# Reading an Antibody–Ferredoxin Interface, Variant by Variant

The target is the ferredoxin component of an archaeal naphthalene 1,2-dioxygenase/salicylate 5-hydroxylase system. Its binding site spans strands and loops where many glutamates lie among hydrophobic side chains.

Target sequence: MRLHRVARLSELPEGARLVVEVEGEQVLIINDNGKIYAVSNICTHEYAELENGLVVDGTLTCPVHLSRFRLEDGRVLNPPATKDLKTYPVSVKDGEVFIGLG

The starting binder is an antibody Fv: VH: QVQLVQSGAEVKKPGSSVKVSCKASGGTFSIRLASWVRQAPGQGLEYLGWIASHLDIEKYNEKFKGRVTITADKSTSTAYMELSSLRSEDTAVYYCARLLSPVRRGRNGHDYWGQGTMVTVSS VL: DVVMTQSPLSLPVTLGQPASISCRSSQSVVDLTGISLLYWFQQRPGQSPRRLIYKASNRASGVPDRFSGSGSGTDFTLKISRVEAEDVGVYYCMQRLRSPLTFGQGTKLEIK

Predicted structure:
Amino acid sequence: MRLHRVARLSELPEGARLVVEVEGEQVLIINDNGKIYAVSNICTHEYAELENGLVVDGTLTCPVHLSRFRLEDGRVLNPPATKDLKTYPVSVKDGEVFIGLG
Amino acid sequence: QVQLVQSGAEVKKPGSSVKVSCKASGGTFSIRLASWVRQAPGQGLEYLGWIASHLDIEKYNEKFKGRVTITADKSTSTAYMELSSLRSEDTAVYYCARLLSPVRRGRNGHDYWGQGTMVTVSS
Amino acid sequence: DVVMTQSPLSLPVTLGQPASISCRSSQSVVDLTGISLLYWFQQRPGQSPRRLIYKASNRASGVPDRFSGSGSGTDFTLKISRVEAEDVGVYYCMQRLRSPLTFGQGTKLEIK
Repeated sequence: MRLHRVARLSELPEGARLVVEVEGEQVLIINDNGKIYAVSNICTHEYAELENGLVVDGTLTCPVHLSRFRLEDGRVLNPPATKDLKTYPVSVKDGEVFIGLG
Repeated sequence: QVQLVQSGAEVKKPGSSVKVSCKASGGTFSIRLASWVRQAPGQGLEYLGWIASHLDIEKYNEKFKGRVTITADKSTSTAYMELSSLRSEDTAVYYCARLLSPVRRGRNGHDYWGQGTMVTVSS
Repeated sequence: DVVMTQSPLSLPVTLGQPASISCRSSQSVVDLTGISLLYWFQQRPGQSPRRLIYKASNRASGVPDRFSGSGSGTDFTLKISRVEAEDVGVYYCMQRLRSPLTFGQGTKLEIK
């Protein structure tokens, strides 16, 4: 697993979002209720970017086609998407946020 | 500098297939997501489909009725588009492209397009 | 499919003068957050397309500020405030809200 430093924790206050590109993959980083999640910025249904999707109670809604995904594990919750959203391991060390690939 | 380099021009007979390659090069960039678009002579742009290989997703324009297959080889940073059951109407320049919105961190801000691959279908 | 209709299809312009290209979609191309998933591309003679505008009004990196995009919903406009010789080419709008992605027919800009 390759770890990448992607942000300071101070850049991710409650409700914050950040998209980073790491190894050619766009990763959406979300602070929801004090937890930092990292998921694919690309919806599994269509070529839709998730950065501005609605986040409610640990779920992310695609703004284009309304599929919802659980942030914790990426589980798809309703059609039209049928495939889980890719999630990335997150760790925070000394105020720095890392994500893992591979 | 990232470049998308496509395979060379091809001349094909009706009913055959063509496979166009698109290789990303330059630094540590690896192709993960690619879209394919074609342009018939003197005409506009037409979308074929896209792949996100890191997500195991490919999607196609249904107009091609299952004739198009888009794949990628992560070990060579190469995406492929194969069009089968070729017709004279498939004569076009075929482009690969990566058209993601800019992000705060990463190699974004510009779209990437291959140079195009002319495919001519004639008997 | 969402039909994208450009007007005019041919646009002869005097150097230094403004140019305006209209793009209309057969359906709204606005997502649930109010963002129009509408894009403009330029294709110079003999070249691959390049993106000028993303999400209706945002200039892509390296695009001169004489290019601007506006509109929402179904009606969009690309403007060039002062046309330069390097602006000769064909301009396309594209929507990315609904599959398949679809392009307008193109507007050929030429210097008269």

The structures and binding outcomes here are computed, and no experiment supports them. Numbering is sequential along each chain. Binder residues are marked heavy or light, and unmarked residues belong to the target. Each variant is built on the running best, initially the starting design, and compared with it.

## 1. Heavy R32→H / heavy W50→M / heavy S101→Y / light L37→M

Heavy R32 forms salt bridges with E23 and E25, heavy W50 lies against I42, E46 and Y47, and heavy S101 hydrogen-bonds to Q26 and E49. Light L37 grazes V64. What follows from replacing all four?

Prediction: The variant ranks far worse. Histidine loses both salt bridges, methionine keeps only Y47, and tyrosine gives up the bonds to E49. Any of these losses could contribute.

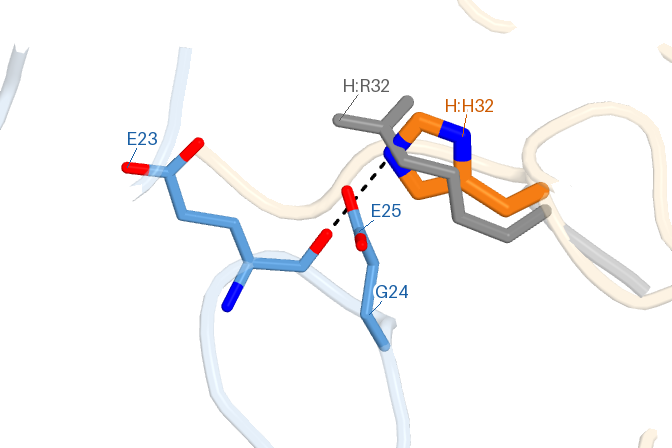
Heavy R32→H, with the old side chain gray, the new one orange, and target E23, G24 and E25 blue. Here and below, any dashes link polar atoms that lie close in one sampled model; some don't hold up in repeat predictions, and the text doesn't count them.

## 2. Heavy D56→W / light D31→L

Heavy D56 bonds to K83 through its backbone, while light D31 rests on P63. How do hydrophobic residues fare in place of these aspartates?

Prediction: Predicted affinity is much lower. Tryptophan keeps the backbone bond and leucine adds V64, so local contacts do not explain the drop. Elsewhere, heavy R98 and heavy R105 lose hydrogen bonds to G24 and E21.

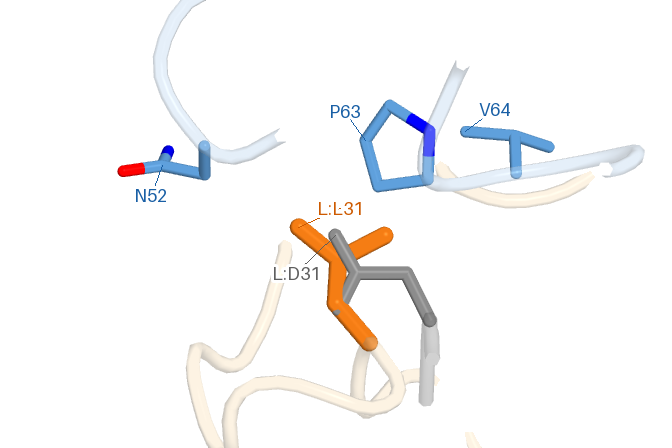
Light D31→L beside target N52, P63 and V64.

## 3. Heavy I57→V / light L32→F

Heavy I57 touches T44. In CDR-L1, light L32 meets P63 and L66 and shares a backbone hydrogen bond with P63. What comes of trimming one and enlarging the other?

Prediction: The pair is predicted to strengthen binding and becomes the running best. Valine still reaches T44, and phenylalanine adds V64 to leucine's contacts. The ring plausibly covers this hydrophobic patch more fully, though neither substitution is tested alone.

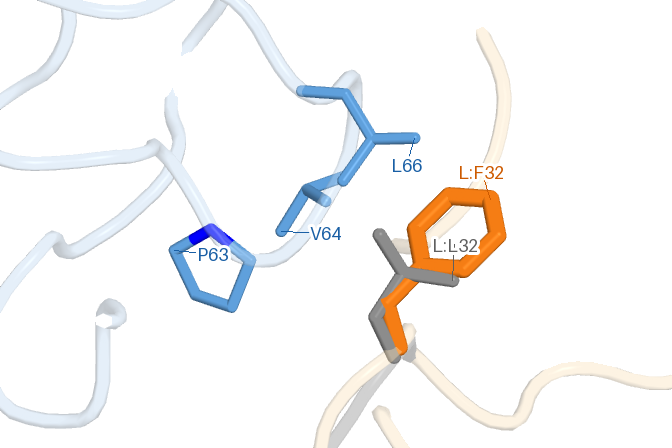
Light L32→F with target P63, V64 and L66.

## 4. Heavy R32→K / heavy R104→I / heavy R105→K / heavy R107→Q

Heavy R32 pairs with E23 and E25. In CDR-H3, heavy R104 touches L18, heavy R105 pairs with E11 and touches V20, and heavy R107 brushes E21. What happens without these arginines?

Prediction: Predicted affinity is about the same, and the running best stays. The E23 and E11 salt bridges go, but heavy K32 holds E25, heavy I104 meets V19, and heavy K105 bonds to the V6 backbone. Gains and losses may cancel.

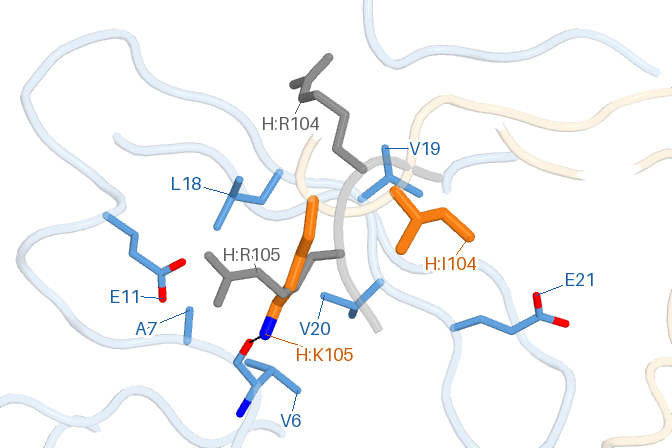
Heavy R105→K / heavy R104→I near target E11, L18, V19 and V20.

## 5. Heavy L99→W / light R96→V

The backbone of heavy L99 bonds to Y47. Light R96, in CDR-L3, lies against that tyrosine, bonds to its backbone and pairs with E49. Does shifting bulk between the chains matter?

Prediction: The variant ranks about level and is not kept. Valine loses the salt bridge and scarcely reaches Y47, while tryptophan packs against Y47 and hydrogen-bonds to it, perhaps compensating.

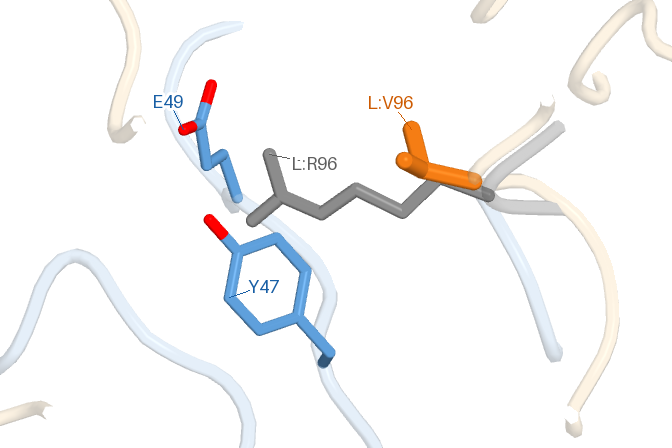
Light R96→V beside target Y47 and E49.

## 6. Heavy W50→Y / heavy R105→N / light D31→N / light R96→E

Heavy W50 spans I42, E46 and Y47, and light D31 now touches P63 and V64. Heavy R105 and light R96 pair with E11 and E49, respectively. How do a smaller ring and altered charges fare?

Prediction: This set is predicted to weaken binding. Tyrosine contacts only Y47, light N31 loses V64, and both salt bridges disappear. A glutamate near E49 may also be repelled.

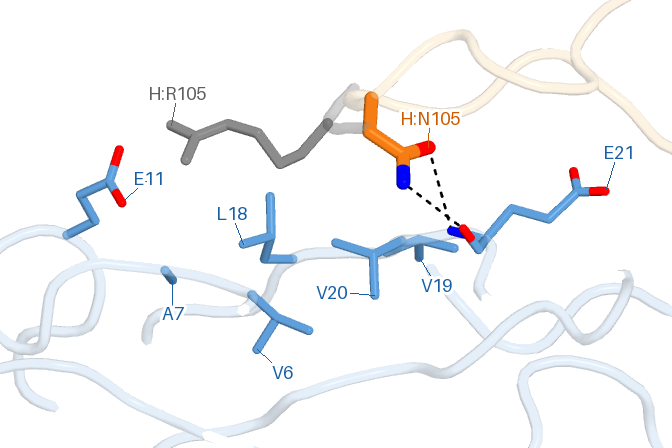
Heavy R105→N near target E11, V20 and E21.

## 7. Heavy R32→P / heavy H54→W / heavy R104→I / heavy R105→K

Heavy R32 pairs with E23 and E25, heavy H54 leans on E25, heavy R104 touches L18, and heavy R105 pairs with E11. What does a less charged combination do?

Prediction: It comes out behind in the prediction. Tryptophan adds Q26, I42 and a hydrogen bond to S40, but proline retains only a contact with G24, and lysine misses E11. The lost charge pairs may outweigh the added packing.

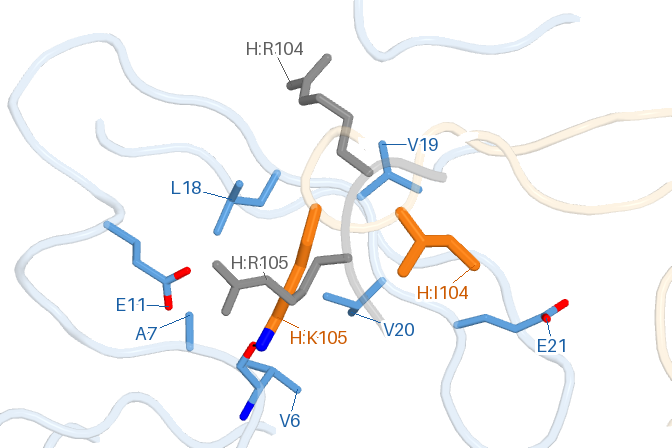
Heavy R105→K / heavy R104→I with target V6, E11, L18 and V20.

## 8. Heavy R105→K / heavy N108→P / heavy G109→P / light L97→R

Heavy R105 contacts E11 and V20, heavy N108 grazes E21, and heavy G109 has no lasting contact. Light L97 bonds to H65 through its backbone. How does the interface respond to a set with two prolines?

Prediction: Predicted binding is essentially unchanged, so the running best stands. Lysine keeps the E11 salt bridge, and arginine engages V64. The prolines replace residues with little contact to lose, which may explain the tolerance.

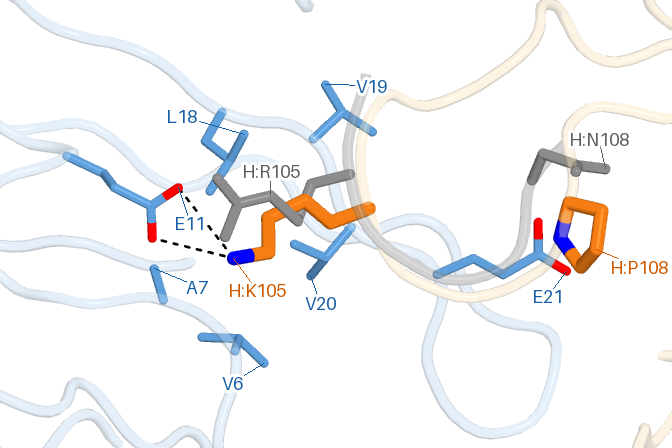
Heavy R105→K / heavy N108→P near target E11, L18 and E21.

## 9. Heavy S35→T / heavy W50→L / light R96→W / light S99→R

Heavy W50 and light R96 both press on Y47; the first also covers I42 and E46, and the second pairs with E49. Heavy S35 skims Y47, and light S99 skims E46. What if this cluster is rebuilt?

Prediction: The substitutions are predicted to impair binding severely. Light R99 gains a salt bridge to E46, but heavy L50 and light W96 touch only Y47, and heavy L33 loses I42 and Y47. Packing around this target loop appears to loosen.

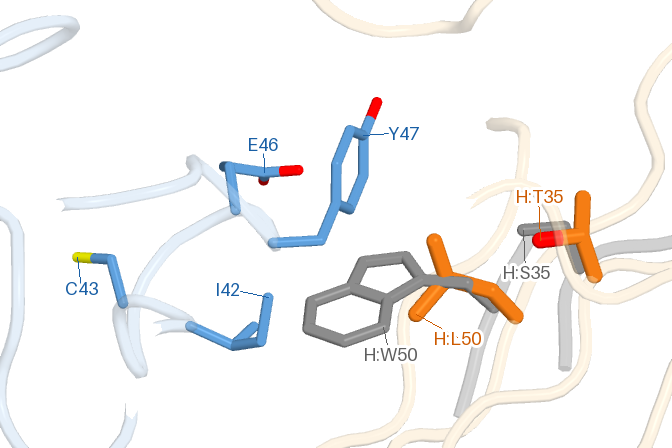
Heavy W50→L / heavy S35→T beside target I42, E46 and Y47.

## 10. Heavy H54→F / heavy D56→Y / heavy S101→Y / light D31→V

Heavy H54 touches E25, heavy D56 grazes K83, and heavy S101 bonds to Q26 and E49. Light D31 sits against P63 and V64. Do less polar side chains suit these places?

Prediction: The variant falls far behind in the prediction. Phenylalanine gains no partner and valine loses V64, although heavy Y56 makes a backbone bond to K83. Heavy Y101 loses serine's hydrogen bonds, suggesting, as in variant 1, that a large ring fits poorly there.

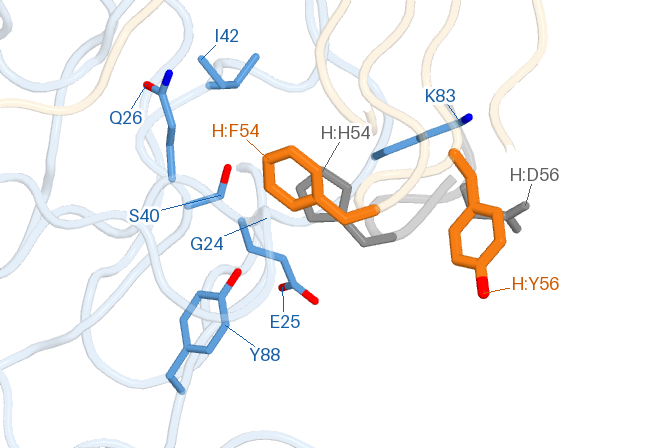
Heavy H54→F / heavy D56→Y with target E25, I42 and K83.

## 11. Heavy H54→W / heavy L100→S / light R98→E / light L101→F

Heavy H54 contacts only E25, and heavy L100 lies against Q26 and Y47. Neither light R98 nor light L101 steadily touches the target. What do these four substitutions bring?

Prediction: Predicted affinity is higher, and all four enter the running best. Tryptophan again spreads across E25, Q26 and I42 and bonds to S40, which phenylalanine's ring cannot do. Heavy S100 hydrogen-bonds to Q26 and Y47, and light F101 reaches Y47. The added aromatic packing probably helps, but variant 7 shows that this tryptophan does not guarantee a gain.

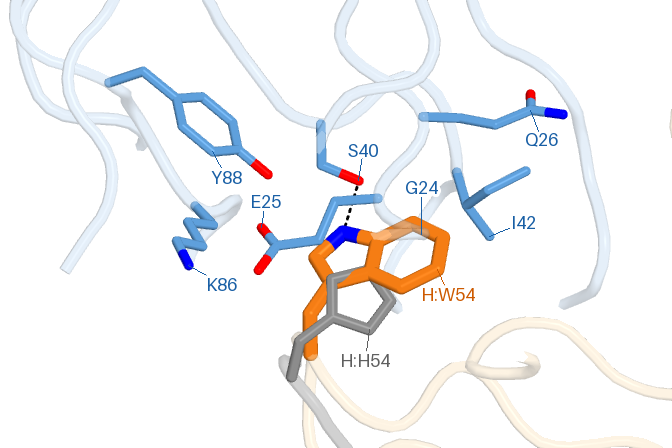
Heavy H54→W among target E25, Q26, S40 and I42.

## 12. Heavy R32→K / heavy R104→I

Heavy R32 now touches G24 and pairs with E25 but no longer E23. Heavy R104 contacts L18 and the V19 backbone. How does this half of variant 4 behave here?

Prediction: It ranks better and becomes the running best. Lysine keeps the E25 salt bridge and adds a bond to the E23 backbone. Isoleucine settles against V19, V20 and Q26, where a branched hydrophobic side chain plausibly suits the valines. The contrast with variant 4 could reflect either the new background or the two arginines left in place.

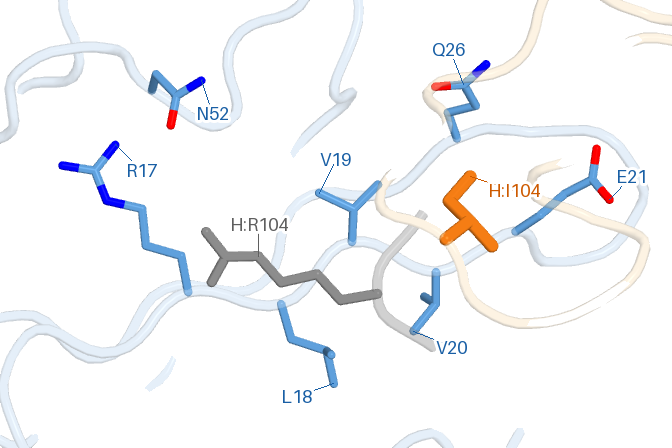
Heavy R104→I beside target L18, V19, V20 and Q26.

## 13. Heavy F29→W / light F101→S

Heavy F29 only brushes E21, while light F101 rests on Y47. What results from enlarging one ring and removing the other?

Prediction: The ranking hardly moves, and the running best is retained. Neither new residue holds a steady contact. Light F101 therefore seems dispensable, although a new contact between heavy S101 and E49 could mask its loss.

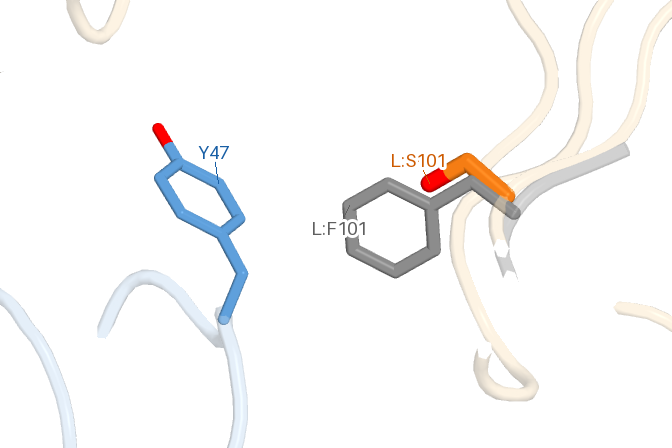
Light F101→S next to target Y47.

## 14. Light R96→F / light S99→R

Light R96 touches Y47 and pairs with E49, while light S99 is just within reach of E46. What if the positive charge moves along CDR-L3?

Prediction: The move is predicted to weaken binding. Phenylalanine keeps Y47 but loses E49, which light K55 picks up, and light R99 pairs with E46. The contacts give no clear explanation, though this new arginine also accompanies the decline in variant 9.

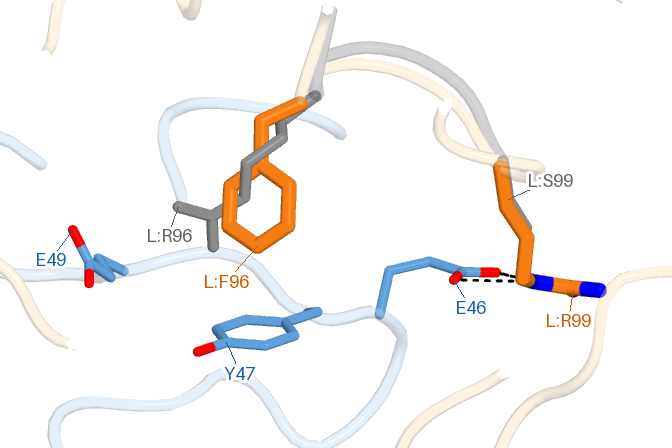
Light R96→F / light S99→R with target E46, Y47 and E49.

## 15. Heavy W54→L / heavy L55→Y

Heavy W54 covers E25, Q26, I42 and K86 and bonds to S40. Heavy L55 lies on I42 and T44. Does it matter which of these CDR-H2 positions carries a ring?

Prediction: The variant ranks worse. Tyrosine takes over the S40 bond and adds L85, but leucine keeps only K86. The neighbouring ring apparently cannot make up for the lost packing on E25 and Q26.

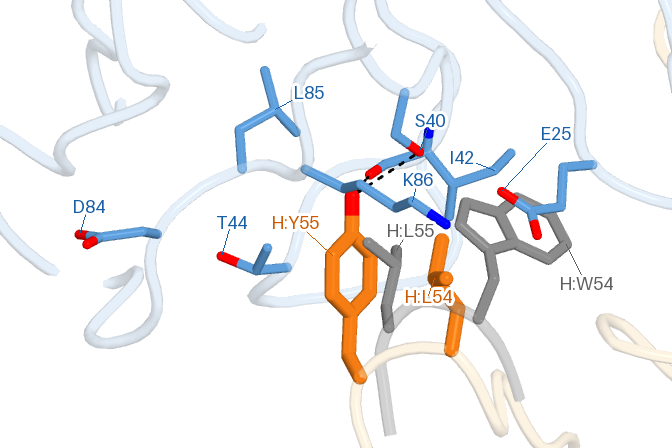
Heavy W54→L / heavy L55→Y near target E25, S40, I42 and K86.

## 16. Heavy F29→H / heavy K32→N / heavy W50→T / heavy L99→I

Heavy F29 grazes E21, heavy K32 pairs with E25, heavy W50 spans I42, E46 and Y47, and the heavy L99 backbone bonds to Y47. How do these mostly polar replacements fare?

Prediction: Predicted affinity is far lower. Histidine reaches E23, but asparagine loses the salt bridge, threonine holds only Y47, and isoleucine makes no lasting contact. Losing both the charge and the broad ring is a likely cause.

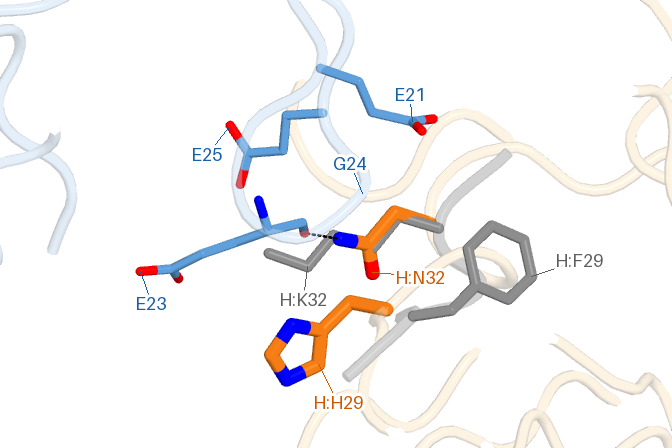
Heavy K32→N / heavy F29→H beside target E21, E23, G24 and E25.

## What this target wants from a binder

The overall best is variant 12, which ranks far better than the start in the prediction. It carries heavy R32→K / H54→W / I57→V / L100→S / R104→I and light L32→F / R98→E / L101→F.

Final sequence: VH: QVQLVQSGAEVKKPGSSVKVSCKASGGTFSIKLASWVRQAPGQGLEYLGWIASWLDVEKYNEKFKGRVTITADKSTSTAYMELSSLRSEDTAVYYCARLSSPVIRGRNGHDYWGQGTMVTVSS VL: DVVMTQSPLSLPVTLGQPASISCRSSQSVVDFTGISLLYWFQQRPGQSPRRLIYKASNRASGVPDRFSGSGSGTDFTLKISRVEAEDVGVYYCMQRLESPFTFGQGTKLEIK

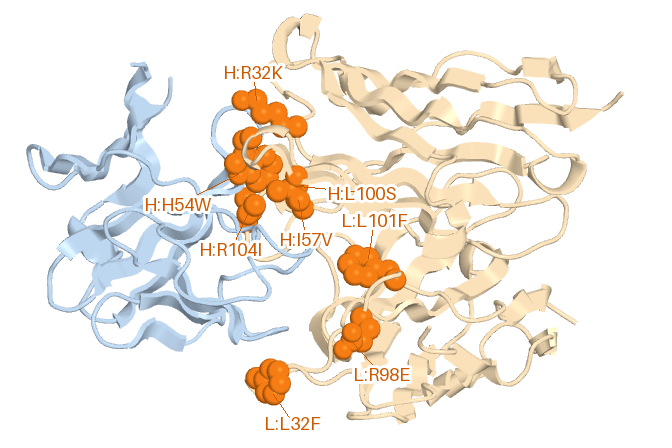
The whole final complex, with the target pale blue, the binder pale orange, and side chains that differ from the start as orange spheres.

The predictions favor broad aromatic packing: heavy W50 against I42, E46 and Y47, and heavy W54 across E25, Q26 and I42 with a hydrogen bond to S40. They also favor hydrophobic cover for two further patches, with light F32 on P63, V64 and L66, and heavy I104 on V19 and V20.

Among the glutamates, they favor positive partners, notably heavy K32 for E25 and light R96 for E49, although valine is tolerated at the latter position alongside heavy W99. A small hydrogen-bonding residue appears to suit heavy position 101.

The predictions disfavor shrinking either tryptophan, removing the charge at heavy 32, placing large rings at heavy 56 or heavy 101, replacing light D31, and adding arginine at light 99. Every variant changes several residues at once, so these preferences are inferred from combinations.